# Mutations in a minibinder against a Spirosoma antitoxin

The starting design was a 93-residue minibinder that laid two helices against an antitoxin from Spirosoma, with further contacts from a third helix and a strand. The target sequence may be one domain of the protein. All structures and effects were obtained by computation, not experiment.

Target: MSIMENLTMNEFRRQVGEYINQTYYAEKAFVLTKGEKKVAALVPMAMLNRMTELEAFYAQTLADKTPINSSDSEATETNQEAAS

Starting design: SELKEELLEDVDDTVEIAKLIIENADGDGKEIKAIAVLFLGASPIKTVKKIQKAMQKAAELVKKGKSKKDVTAELVKRVRDILKKFVKELLSN

In silico complex, binder last:
Amino acid sequence: MSIMENLTMNEFRRQVGEYINQTYYAEKAFVLTKGEKKVAALVPMAMLNRMTELEAFYAQTLADKTPINSSDSEATETNQEAAS
Amino acid sequence: SELKEELLEDVDDTVEIAKLIIENADGDGKEIKAIAVLFLGASPIKTVKKIQKAMQKAAELVKKGKSKKDVTAELVKRVRDILKKFVKELLSN
């Protein structure tokens, strides 16, 4: 199970190259934070490509009106404003 | 109003992250080709891919000998434009 690590913007600024290398070589994923605010996620391109495929599948599933069971428990990190 | 101001703050944060990455990447940007930034709150995958492509172009321009400072300024403008268009579309729904 992959878990995204929290990474403050201050730490990222101090060691940008290090975290780029961890994402590039170790395929790690980070949630960038500014205080309590989650600003962005630094991820390998494979993850973005996979999400692109899942997004297309999800959009087609919604058009068929088939409920997707797991959206509530896994997508709580950004809260309701992102759930449109 | 408050939503617009919050989204514009998110744009500024996103632009800073893109700037930090390009300033700290190798001159040919190979790391940028292998990583992406998912900008939480407002960015669909298509918008993220546009930003990633802009970052790749910035890395190529630096390789061609353009000033890193000038390329970074151009990248900032392009990323901001991409995000402002997305925010405008979001608010019109």

On binder helix 1, D10, D13 and E16 formed salt bridges with target K37, K34 and R13, respectively. Binder I17, L20, I21 and N24 covered a largely nonpolar surface of target M9, F12, V16, I20 and L32. On helix 2, E31 also met target I20, and strand residue V37 rested on target A41. From helix 3, I45, V48 and Q52 lay against target M45, L48, M51, T52 and E55.

Each mutant was built from and compared with the incumbent, the best design up to that point.

## I17->L and V37->L

This mutant ranked worse. In helix 1, L17 kept target M9 and L32 and added F12. On the strand, L37 made a backbone hydrogen bond to target A41 and reached V43 and M51. These added contacts did not explain the decline.

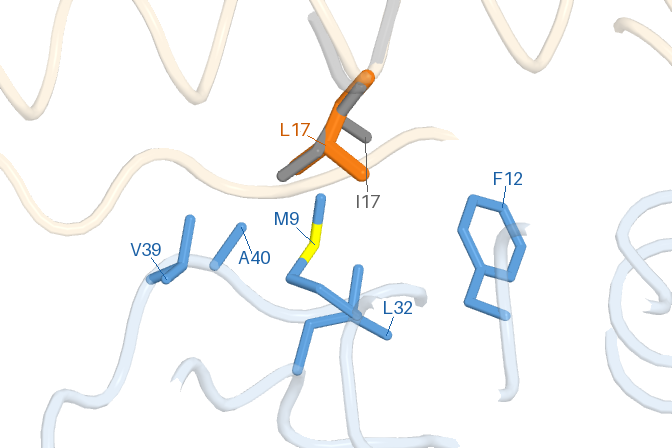
I17->L with target M9, F12, L32, V39 and A40, showing the old side chain in gray, the new one in orange and the target in blue. Each close-up shows one of several predicted models, with close polar atoms joined by dashes; the text follows the consensus of the predictions, so the two can differ.

## L20->I, V37->T and L40->Y

Predicted affinity was far lower, and no reliable binding mode emerged. Binder L20 had sat against target F12, R13 and V16, where a side chain branching nearer the backbone may fit poorly. Polar T37 and bulky Y40 in the loop could also have contributed.

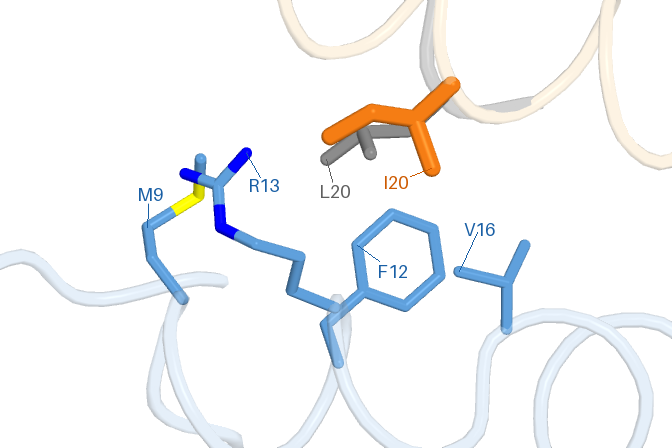
L20->I with target M9, F12, R13 and V16.

## L20->R, I21->A and N24->K

The mutant was a much poorer predicted binder, with an uncertain placement. R20 brought positive charge to a site beside target R13, A21 shortened the side chain that had covered target I20, and K24 put charge where asparagine had met target V16. Each plausibly disfavored this nonpolar surface.

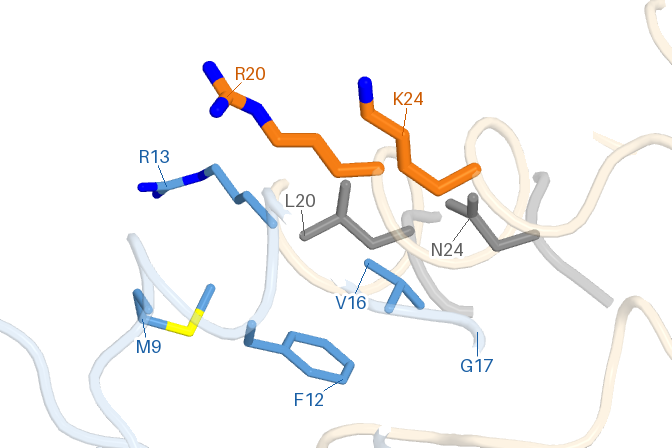
L20->R and N24->K, laid onto the earlier design's pose, with target M9, F12, R13, V16 and G17.

## N24->M and K30->V

This pair was inferior by the score. M24 extended the contact with target V16 to G17 and I20. In helix 2, position 30 exchanged a slight contact with target Y24 for equally slight ones with I20 and N21. Binder E31 lost target I20, which may have offset the methionine's wider reach.

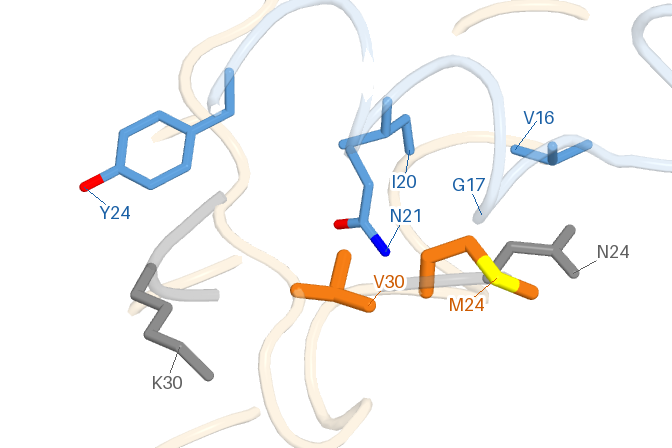
N24->M and K30->V with target V16, G17, I20, N21 and Y24.

## I21->N, E31->N and A34->R

These mutations ranked far worse, and the complex could not be modelled confidently. Binder I21 and E31 had both contacted target I20, so short polar amides may have left it poorly covered. R34 added bulk and charge in helix 2, where alanine had no stable contact.

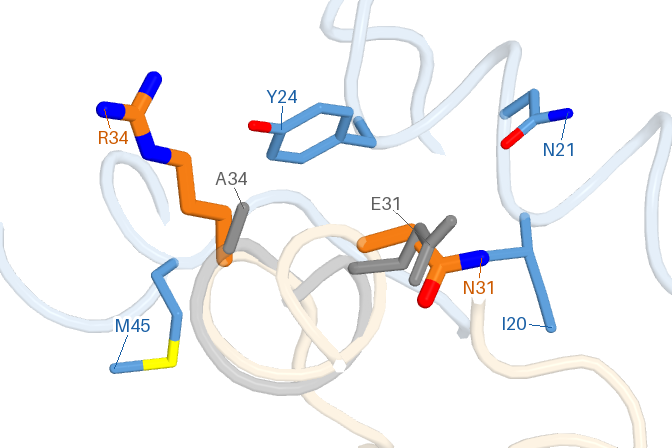
A34->R and E31->N with target I20, N21, Y24 and M45.

## L20->F and L38->F

The mutant was expected to be a much weaker binder and had no dependable pose. Both sites stayed hydrophobic, suggesting a problem of shape. A ring may not fit leucine's place against target F12, R13 and V16, or the strand position that had grazed target A40.

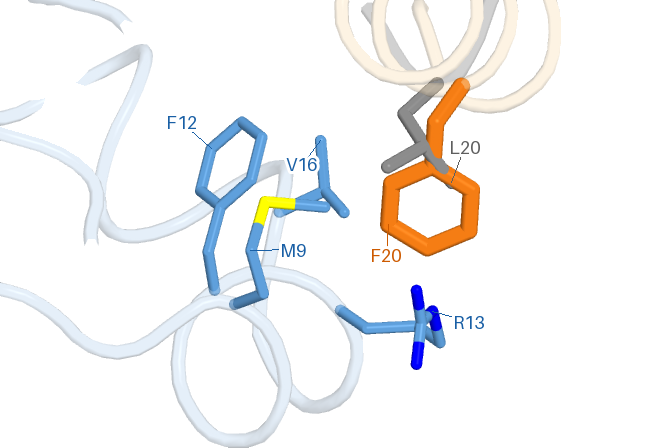
L20->F with target M9, F12, R13 and V16.

## L20->Y and I45->Y

Predicted affinity fell sharply, and the binder's position was unresolved. Y20 again put a ring at the site facing target F12, R13 and V16. Y45 replaced the helix 3 isoleucine that had lain against target M51, T52 and E55. Either may have been too bulky.

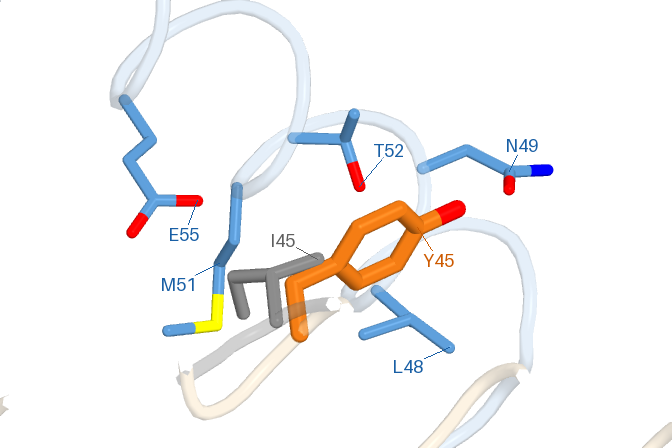
I45->Y, laid onto the earlier design's pose, with target L48, N49, M51, T52 and E55.

## A36->K, F39->Q and Q52->M

This combination ranked far worse. On the strand, K36 brushed target V43 and L48 instead of A41 and L42, while Q39 kept only a marginal contact with target V39. In helix 3, M52 met target L48 in place of M45. A charge beside nonpolar residues and the loss of an aromatic ring were possible costs.

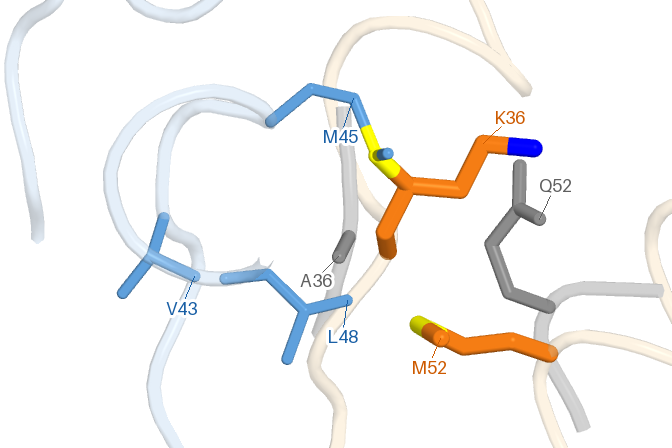
A36->K and Q52->M with target V43, M45 and L48.

## E31->F, I35->S and I45->Y

The mutant was far inferior by the score. F31 lost target I20 and found no stable partner, and Y45 kept target E55 but lost M51 and T52. Strand residue S35 settled against target M45, which isoleucine had only skimmed. New contacts from binder E9 to target K37 and binder A34 to target I20 apparently did not compensate.

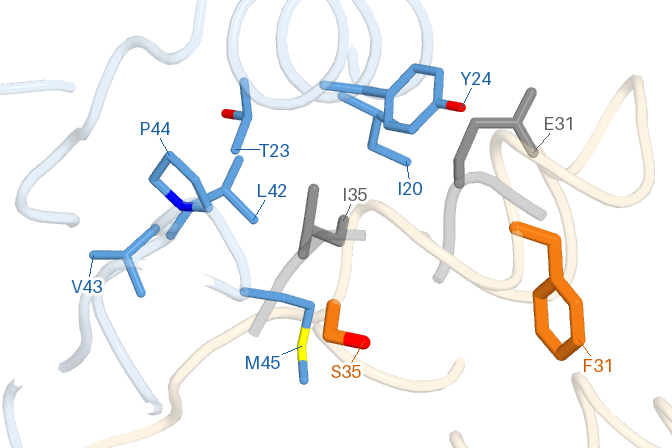
I35->S and E31->F with target I20, T23, Y24, L42, V43, P44 and M45.

## D13->M and A36->V

The result was a poorer predicted binder. M13 contacted target M9, K34 and V39 but could not form the aspartate's salt bridge with K34. V36, like alanine, only grazed target A41 and L42. The lost charge pair was a likely cause, though it was not tested alone.

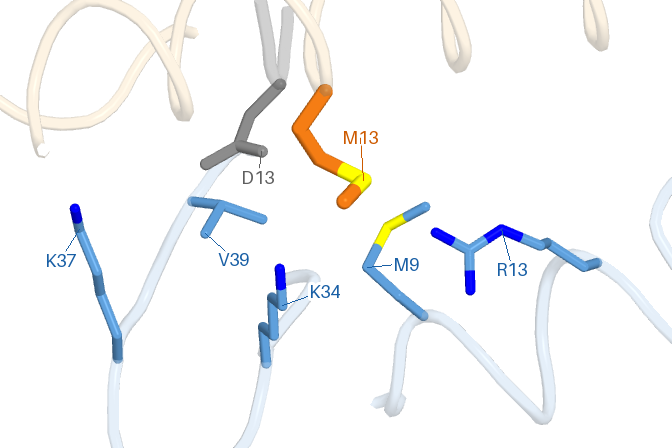
D13->M with target M9, R13, K34, K37 and V39.

## I17->T and A34->T

Predicted affinity was much lower, with no trustworthy model of the complex. Threonine is smaller and more polar than the isoleucine that had covered target M9 and L32, and probably suited them less. Its branching may also have strained helix 2 at position 34.

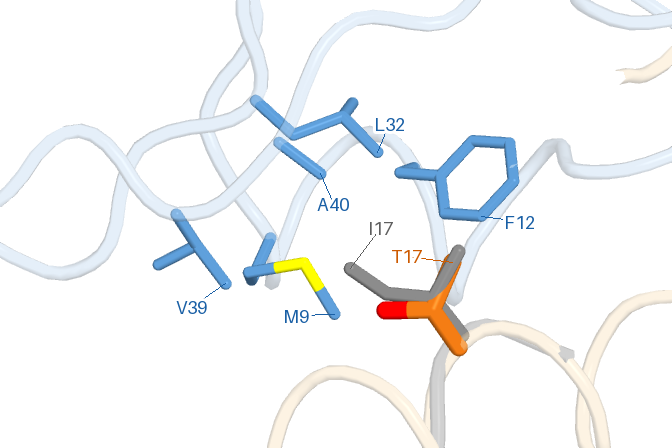
I17->T, laid onto the earlier design's pose, with target M9, F12, L32, V39 and A40.

## I35->T, L40->F and I45->H

This mutant ranked worse. T35 kept the faint contacts with target L42, V43 and M45, and F40, like leucine, had no stable partner. The clearest change was at H45, which, like tyrosine before it, retained target E55 but lost M51 and T52.

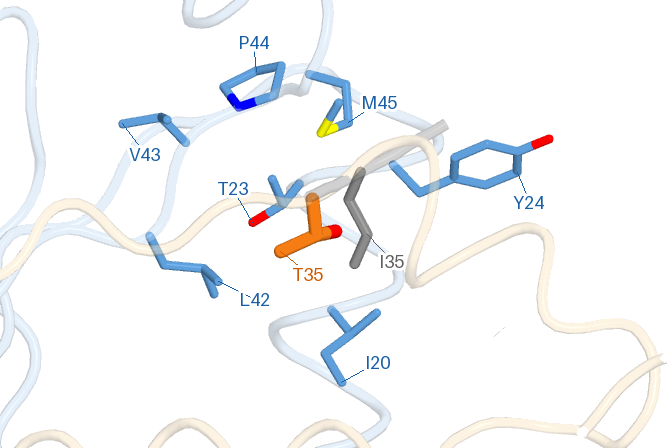
I35->T with target I20, T23, Y24, L42, V43, P44 and M45.

## P44->N and K49->Y

The mutant was a better predicted binder and became the incumbent. In helix 3, K49 had only just reached target T52. Y49 packed against target M45 and L48 and hydrogen-bonded to N49 and T52, its ring and hydroxyl suiting a surface that is both nonpolar and polar. Loop residue N44 lost proline's slight contact with target E55. Binder I17 also gained target F12, and I35 gained target L42. The contacts pointed to tyrosine, but a backbone effect from removing proline could not be excluded.

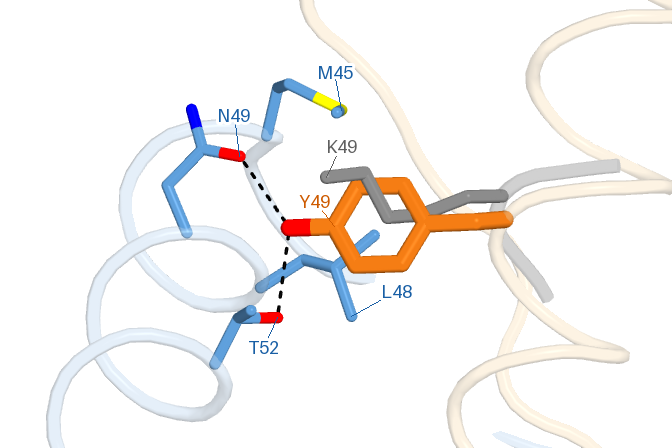
K49->Y with target M45, L48, N49 and T52.

## A25->W and K30->M

Predicted affinity was lower than the incumbent's. Loop residue W25 lost alanine's slight contact with target I20, and M30, like lysine, only brushed target Y24. Binder E31 lost target I20, and L40 lost a backbone hydrogen bond that the incumbent made to target V39. The added hydrophobic bulk seemed to disturb contacts without supplying any.

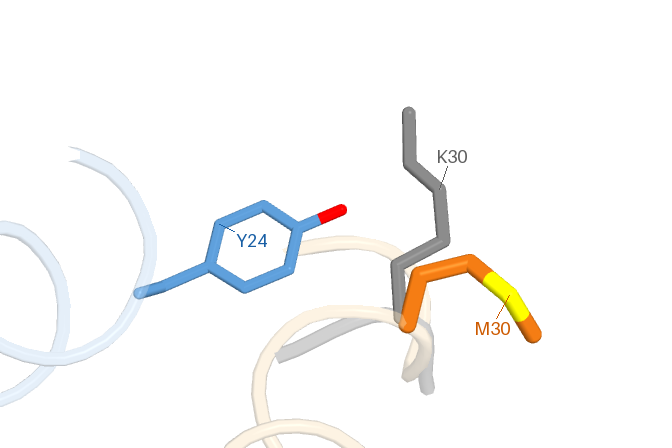
K30->M with target Y24.

## T14->S, E16->Y and L38->I

This mutant was superior by the score and replaced the incumbent. On the strand, I38 kept leucine's backbone hydrogen bond to target A41 and its contact with V43, and added L48 and M51. Branching near the backbone favors strands and may have helped it fit. In helix 1, Y16 traded the salt bridge with target R13 for packing against M9 and R13, while S14 lost a marginal contact with target V39.

Elsewhere, target F12 passed from binder I17 to I21, binder I35 exchanged target L42 for Y24, and binder A36 gained target M45. No single mutation could be credited.

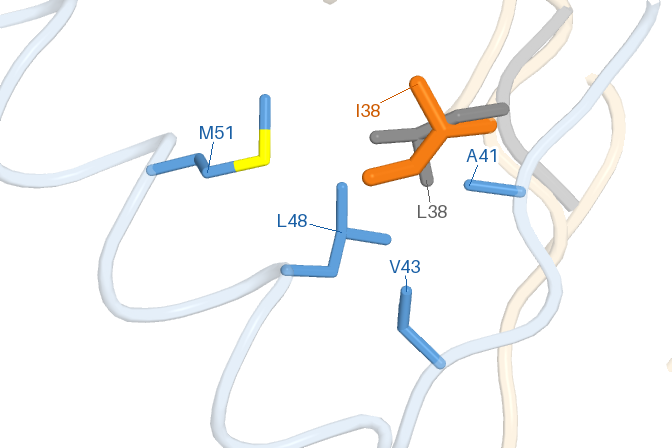
L38->I with target A41, V43, L48 and M51.

## I21->T and I45->L

The mutant was expected to be a far weaker binder and could not be placed reliably. Binder I21 had covered target F12 and I20. Like alanine and asparagine, threonine offered less nonpolar surface there. L45 changed the shape of the side chain facing target L48 and E55, and may have shared the cost.

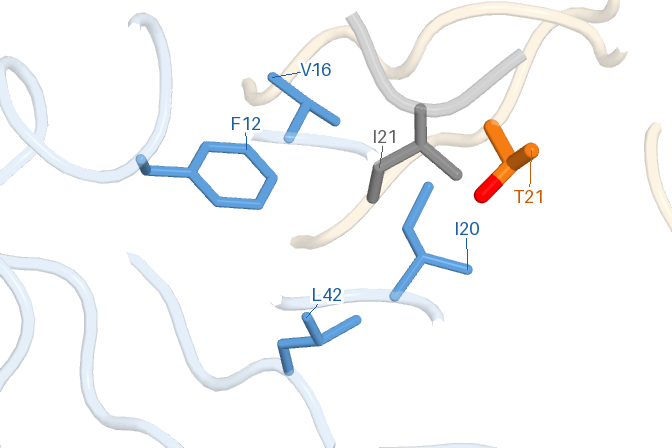
I21->T, laid onto the earlier design's pose, with target F12, V16, I20 and L42.

## A36->Y, I38->W and L40->Y

These mutations ranked far worse. Y36 kept target L48 but lost M45 and the backbone hydrogen bond to V43. W38 lost the backbone bond to target A41 and the packing against V43, L48 and M51. Y40 lost target K38, V39 and A40, including the backbone bond to V39. Binder L20 also lost target V16, and E31 and I35 lost target Y24, against gains of binder E9 with target K37 and D13 with target V39. The large rings probably kept the two strands from pairing.

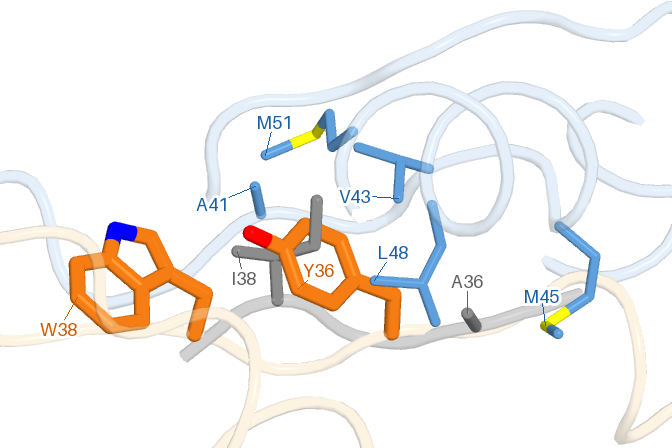
A36->Y and I38->W with target A41, V43, M45, L48 and M51.

## The final design

The best design carried T14->S, E16->Y, L38->I, P44->N and K49->Y. It ranked far better than the start, and its interface was predicted with confidence.

Final design: SELKEELLEDVDDSVYIAKLIIENADGDGKEIKAIAVIFLGASNIKTVYKIQKAMQKAAELVKKGKSKKDVTAELVKRVRDILKKFVKELLSN

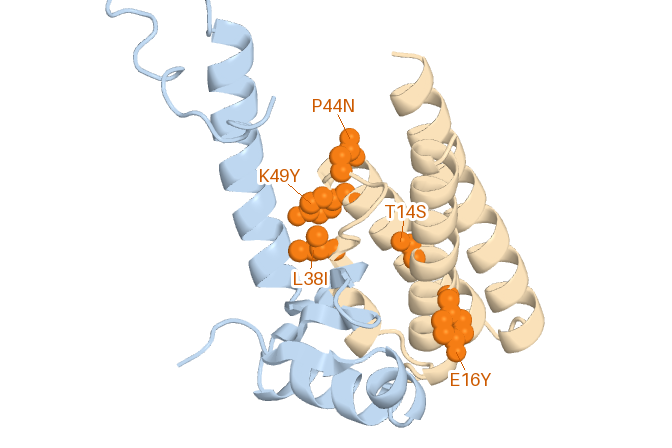
The final complex, with the target in pale blue, the binder in pale orange and side chains that differ from the start as orange spheres.

## What the predictions favored

Because mutations were made in groups, preferences at single positions remained inferences.

On helix 1, the predictions favored aliphatic I17, L20 and I21 over target M9, F12, V16, I20 and L32. Every mutant that replaced L20 or I21 lost a reliable pose, arguing against rings, charge or altered branching at 20 and small or polar residues at 21. Acidic E9, D10 and D13 complemented target K34 and K37, whereas position 16 accepted tyrosine against target M9 and R13.

In the middle of the binder, E31 and I35 covered target I20 and Y24, and the backbones of A34, A36, I38 and L40 hydrogen-bonded to target M45, V43, A41 and V39, respectively. This pairing favored alanine at 34 and 36, isoleucine at 38 and leucine at 40. Mutants with aromatic rings at 36, 38 or 40 all ranked worse.

On helix 3, the favored residues were I45 against target L48 and E55, and Y49, which combined packing on target M45 and L48 with hydrogen bonds to N49 and T52. The predictions argued against rings at 45 and against hydrophobic bulk at peripheral positions 25 and 30.